Q: The target is cingulin, with this sequence: MVTVLDQNENKINSLKLNLEKLEDNYHRENMEIEDKLYSLEDKKNELETYLQEVYEETSHFLRQNDSDGSTFMSLNRIIESYQMELIDEYENYKQTIIVQEENSRTQFLKDRVKLENDISSLEGRKYY

The starting minibinder is: MSEKEVKIGFYQAMARPALPFPPEEAEEVLRFFLRLDDDDDDVLEEAKREAIEWVRENLAAIEEELRR

Structure prediction before any mutation:
Amino acid sequence: MVTVLDQNENKINSLKLNLEKLEDNYHRENMEIEDKLYSLEDKKNELETYLQEVYEETSHFLRQNDSDGSTFMSLNRIIESYQMELIDEYENYKQTIIVQEENSRTQFLKDRVKLENDISSLEGRKYY
Amino acid sequence: MSEKEVKIGFYQAMARPALPFPPEEAEEVLRFFLRLDDDDDDVLEEAKREAIEWVRENLAAIEEELRR
């Protein structure tokens, strides 16, 4: 009787420690995902600024060479194409990170429910 | 000036070292953007290769100056 109650109390404490570790791991994973999303947006903004600087330099060169409107229309198409492709790459990578976050949350909720149910089941035996 | 000639000028502007990031990042940034350009034209592919070589040569020149 006493040995069985002591074993159940040790199991409850072990499961509570595992629940704490699960929650700490999930929090850490969320922080890593948020850092990835922030860094991705910062990199996108940096590259958009770079493209704008390249555009300005190319535009300056074309004006110094007395280029006509069709030449500037070509430059505008080129920069618009690069901007659209940069945004597409950003959105594709961002979506991959969002899927990773969704999978992490789903697994965490499933694991948490299991641990909470196991703790609850053992705590119910303790009272009765 | 043709659209190809404008693209070549754009690649050359992308390779210039006066941009706001460290010289060692320049090749990575250039390759990222050139990879987004999927035009399968031999003249443009040569111009892309030349732009990468200019970035590499500029980095090598900067590294040589720093060793003095």

A: Every structure and outcome here is a computed view of the interface, and none is a laboratory measurement.

Q: The first step is L19→F, in the binder's first helix, where leucine rests on target Y50. What does this substitution do to binding?

A: Predicted binding is about unchanged, so the starting design remains the current lead. Phenylalanine only grazes Y50, suggesting that this contact matters little.

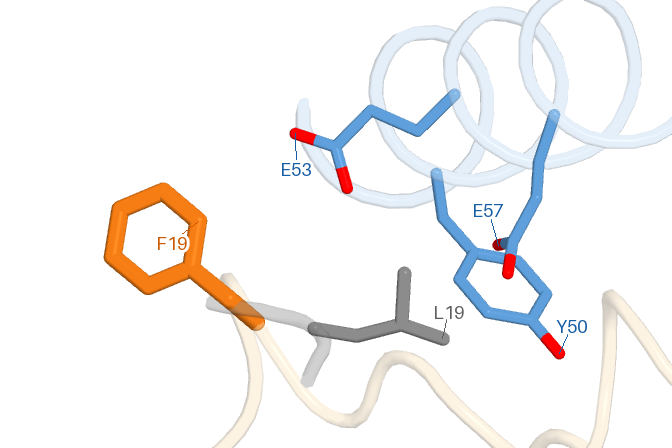
L19→F near Y50, E53 and E57, with the old side chain gray, the new one orange and target residues blue. Throughout, dashed lines are the polar contacts of just the one model drawn; the description keeps to bonds found in a majority of the models.

Q: Binder M14, in the same helix, lies against target Y50 and V54, and its backbone hydrogen-bonds to Y50. Does M14→S gain or lose affinity?

A: It loses a great deal of predicted affinity, and no reliable pose emerges. Serine is probably too short and polar to replace methionine's packing.

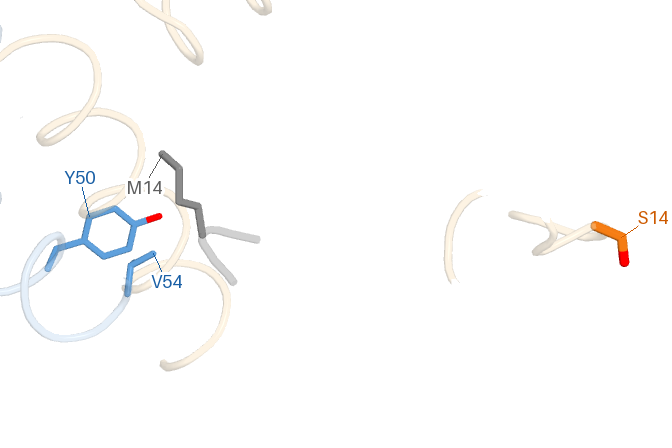
M14→S overlaid on the earlier pose, near target Y50 and V54.

Q: Binder F10, also in that helix, nestles among target V54, T58, L75, I78, I79 and Y82. Would F10→W mature affinity?

A: No, it sharply erodes predicted affinity, leaving the pose uncertain. The larger indole ring likely overfills this mostly hydrophobic pocket.

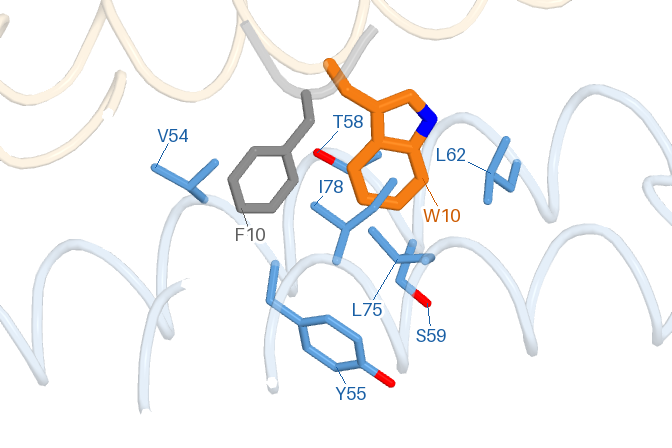
F10→W overlaid on the earlier pose, with target residues including V54, T58, L75 and I78.

Q: Next door, binder G9 hardly reaches target T58. Where does G9→I stand relative to the current lead?

A: Ahead in predicted binding, and it becomes the current lead. Isoleucine meets target F61, and binder E3 gains contact with target I78. Covering an aromatic surface plausibly helps, as may replacing a flexible glycine within a helix.

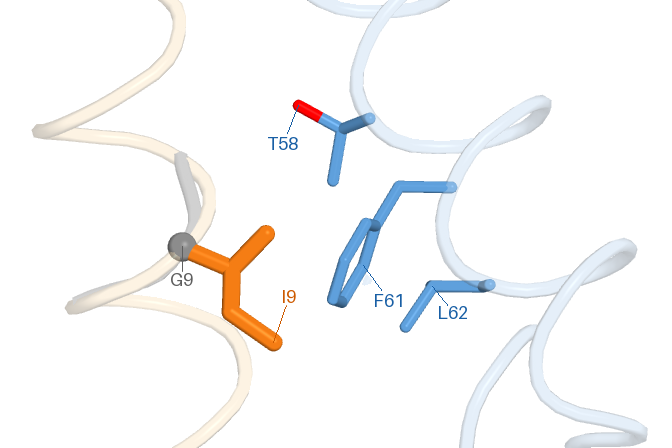
G9→I beside target T58, F61 and L62.

Q: In the binder's second helix, L36 leans on target Y82 and E85. Is L36→N worth pursuing?

A: No, it is predicted to bind worse. Asparagine only brushes E85, and binder F10 and F32 lose some packing. Binder R35 gains a salt bridge to target E89, but that apparently cannot replace the nonpolar contact.

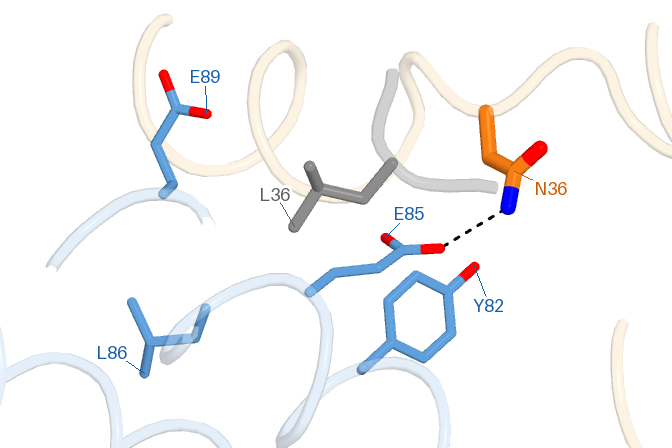
L36→N beside target Y82, E85, L86 and E89.

Q: Binder Y11, in the first helix, scarcely touches target Y82. Would ordering Y11→D give me a better binder?

A: No, the prediction is a far worse one. Aspartate and binder K7 both hydrogen-bond to Y82, while binder D37 loses its own bond there and binder F33 leaves target L86. The contacts don't readily explain so large a drop, though tyrosine may support the binder's fold.

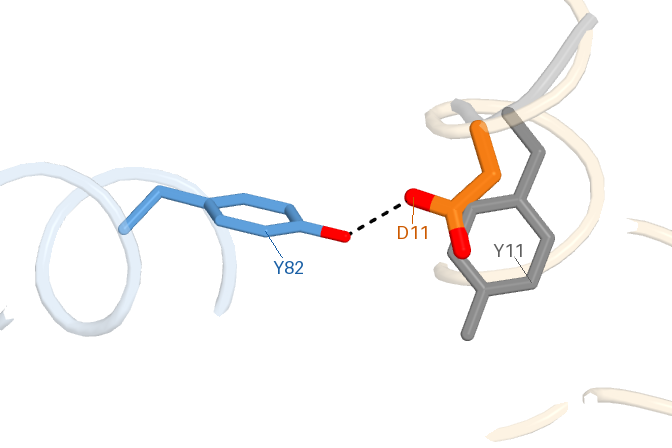
Y11→D beside target Y82.

Q: Binder P20, in the loop between the first two helices, sits against target Y50. What does P20→L do to binding?

A: It severely impairs predicted binding, with no dependable pose. The contacts offer no clear reason.

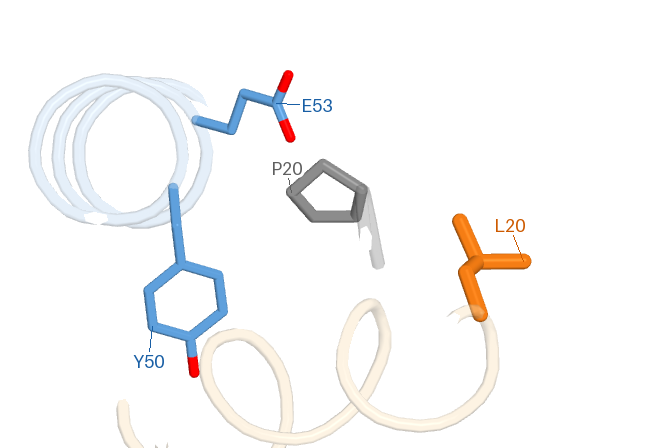
P20→L overlaid on the earlier pose, near target Y50 and E53.

Q: With P20→E replacing that same proline on Y50, is affinity gained or lost?

A: Neither; predicted affinity is roughly conserved, and the current lead stays. Glutamate makes no lasting target contact, and the pose shifts, with binder A13 now engaging target Y50 and V54. Proline thus seems dispensable, and leucine's result remains unexplained.

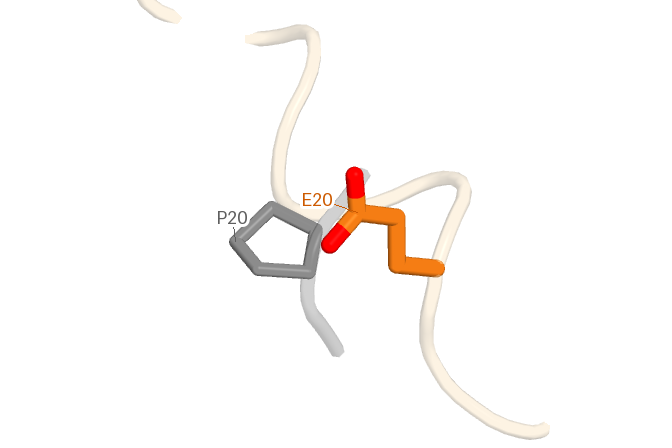
P20→E, with the old binder overlaid on the new pose and no target residue close enough to draw.

Q: In the current lead, binder M14 touches target V54 and keeps its backbone bond to Y50. Would M14→Q count as affinity-maturing?

A: No, predicted affinity falls steeply, and the pose is unreliable. Glutamine is close to methionine in length, so together with serine it suggests that the site needs nonpolar character.

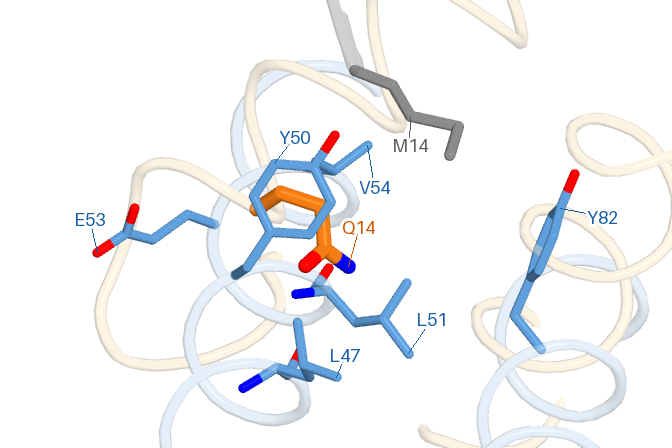
M14→Q overlaid on the earlier pose, with target residues including Y50, L51 and V54.

Q: Binder I9 rests on target F61. Where does I9→L stand?

A: About level in predicted binding, so isoleucine stays. Leucine also reaches F61, although binder E3 and F10 lose touch with target I78 and T58, respectively. Either aliphatic shape appears to serve.

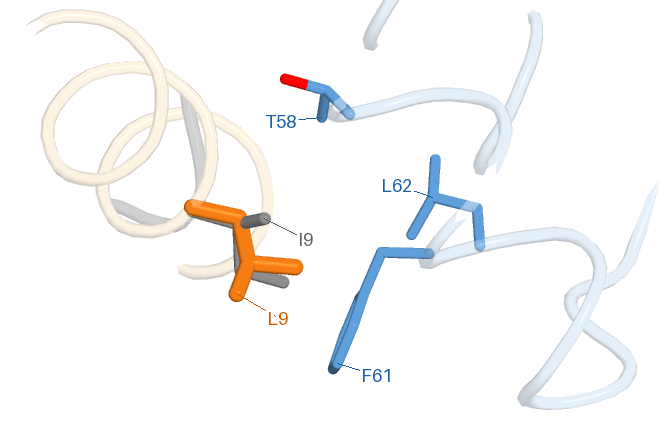
I9→L beside target T58, F61 and L62.

Q: Back at binder L36, which contacts target Y82 and E85, is L36→E worth pursuing?

A: No, weaker binding is expected. Glutamate holds no stable target contact, and binder F32 and F33 lose packing, although the R35 salt bridge reappears. A negative charge probably sits poorly near target E85 and E89.

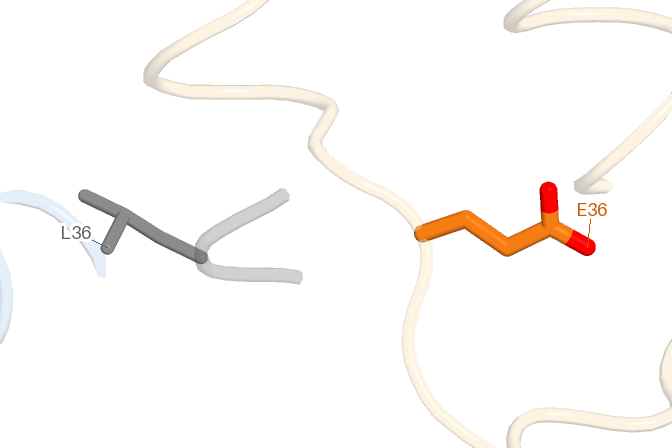
L36→E, with the old binder overlaid on the new pose and no target residue close enough to draw.

Q: Would ordering L36→H, replacing that leucine against Y82 and E85, get me a better binder?

A: No, a worse one by prediction. Histidine keeps E85 but loses Y82, and binder F33 leaves target L86, while R35 again forms its salt bridge. Like asparagine and glutamate, histidine may be too polar here.

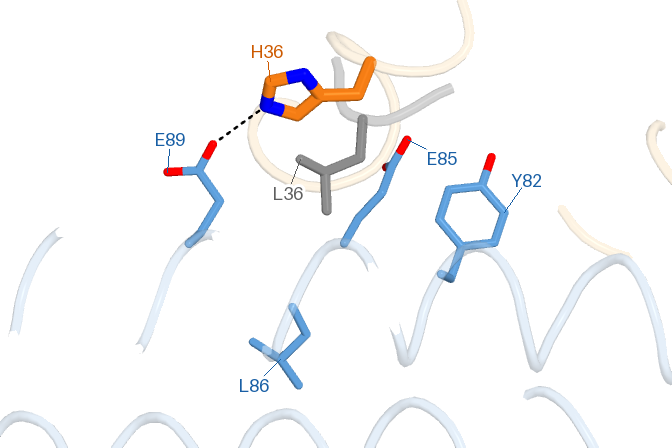
L36→H beside target Y82, E85, L86 and E89.

Q: Binder P22, in the loop, has no persistent target contact. How does P22→D affect binding?

A: Modelled binding is essentially unchanged, and proline stays. Aspartate makes no regular contact either, consistent with a position outside the interface.

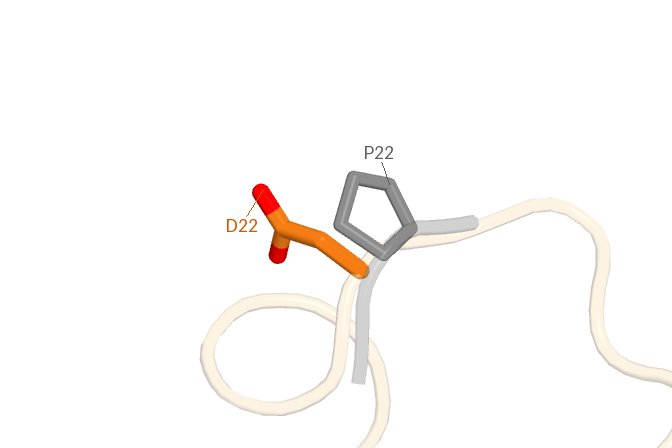
P22→D, with no target residue close enough to draw.

Q: Binder V29, in the second helix, fits against target L47 and Y50. Does V29→S gain or lose affinity?

A: It suffers a large predicted loss. Serine gives up both contacts and only skims target K43, while binder F33 parts from target L86 and binder D37 from target Y82. Valine's nonpolar bulk probably helps seat this helix.

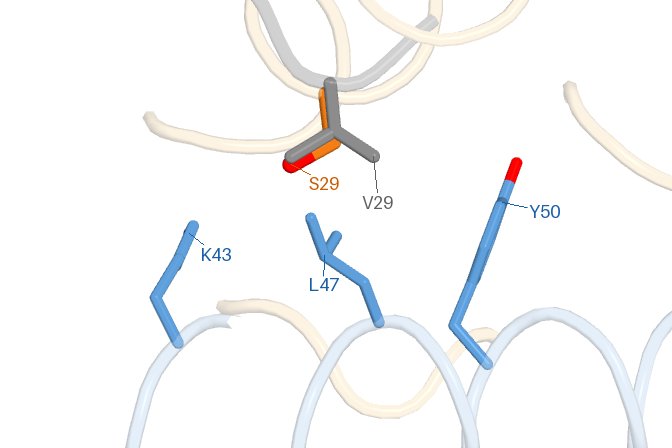
V29→S beside target K43, L47 and Y50.

Q: Returning to binder F10, in its pocket of target V54, T58, L75, I78, I79 and Y82, would F10→Y mature affinity?

A: No, computed affinity drops greatly, and no convincing pose forms. Tyrosine adds only a hydroxyl, which is costly to bury without a partner. Taken with tryptophan, this suggests little tolerance for extra size or polarity.

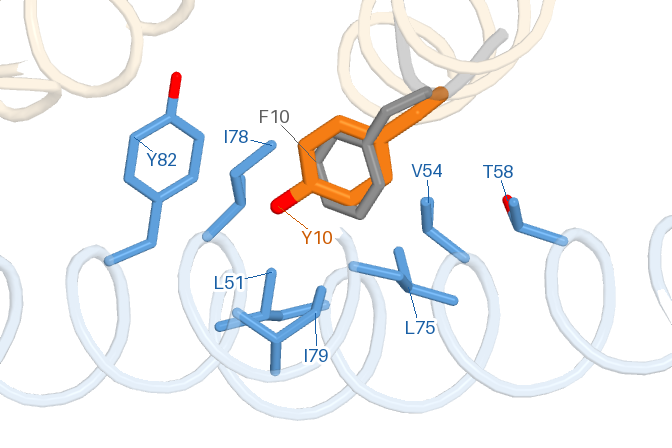
F10→Y among target L51, V54, T58, L75, I78, I79 and Y82.

Q: Where does L36→F stand, again replacing the binder leucine that touches target Y82 and E85?

A: Ahead in predicted binding, so it joins I9 in the current lead. Phenylalanine keeps both contacts and extends to target L86 and E89. Elsewhere, binder P17 gains target E53 and V54, while binder P20 leaves target Y50. A broad nonpolar ring likely covers this patch better than leucine, without histidine's polarity.

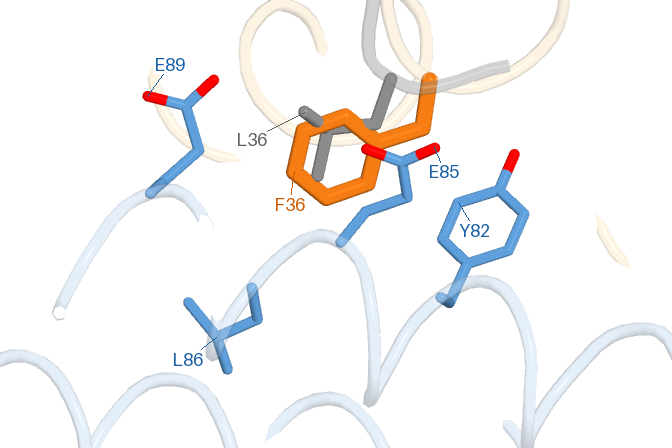
L36→F beside target Y82, E85, L86 and E89.

Q: Is V29→I worth pursuing, given binder V29's contacts with target L47 and Y50?

A: Not for binding, which is predicted to be about the same, so valine stays. Isoleucine retains both contacts, while binder F21 loses L47. Nonpolar character seems to matter more here than an extra carbon.

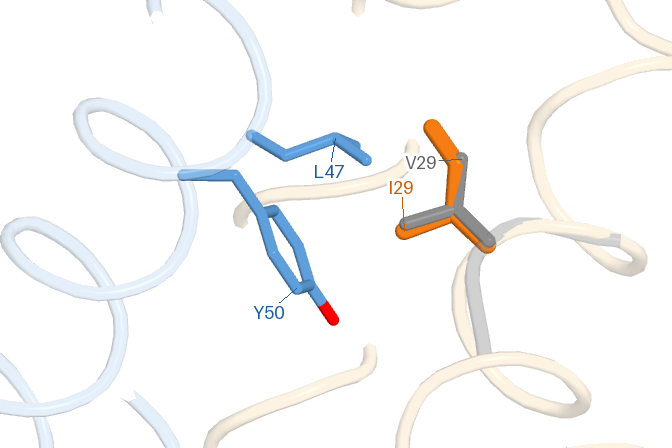
V29→I beside target L47 and Y50.

Q: At the binder's N-terminus, M1 lies on target L62 and T71, with a backbone hydrogen bond to T71. Would ordering M1→Q give me a better binder?

A: No, it is expected to bind worse. Glutamine forms no lasting target contact, and binder A13 and P17 lose some packing. Methionine's nonpolar chain may tether this end.

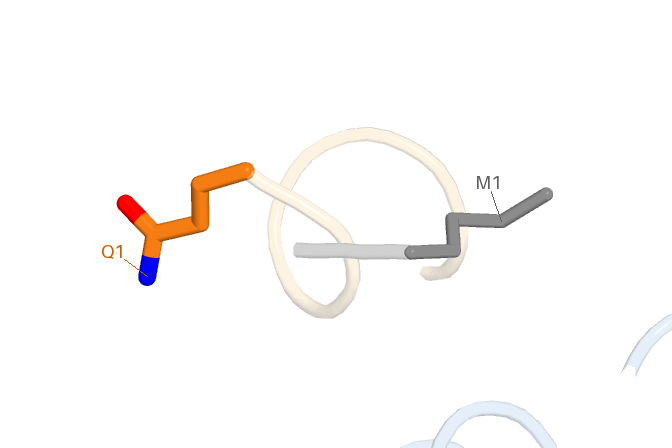
M1→Q, with the old binder overlaid on the new pose and no target residue close enough to draw.

Q: Which design is best overall?

A: The one carrying G9→I and L36→F, which has a confidently modelled interface and is predicted to bind far better than the start: MSEKEVKIIFYQAMARPALPFPPEEAEEVLRFFLRFDDDDDDVLEEAKREAIEWVRENLAAIEEELRR

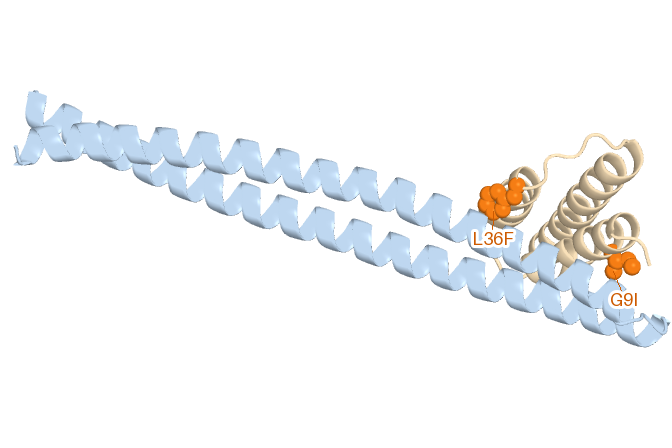
The final complex, with the target pale blue, the binder pale orange and the changed side chains as orange spheres.

Q: What does this target want from a binder?

A: The predictions favor nonpolar packing along its helices. At binder position 10, they favor phenylalanine for the pocket around target V54, L75, I78 and I79, and at 14, methionine beside target V54. Position 9 suits isoleucine or leucine against target F61, position 29 valine or isoleucine against target L47 and Y50, and position 36 phenylalanine across target Y82, E85, L86 and E89. Binder M1 and Y11 look worth keeping. Binder F32 and F33 also pack extensively, though they are untested.

The predictions disfavor tryptophan or tyrosine at binder position 10, polar replacements at 1, 14, 29 and 36, aspartate at 11 and leucine at 20. New hydrogen bonds or salt bridges do not appear to make up for lost hydrophobic packing.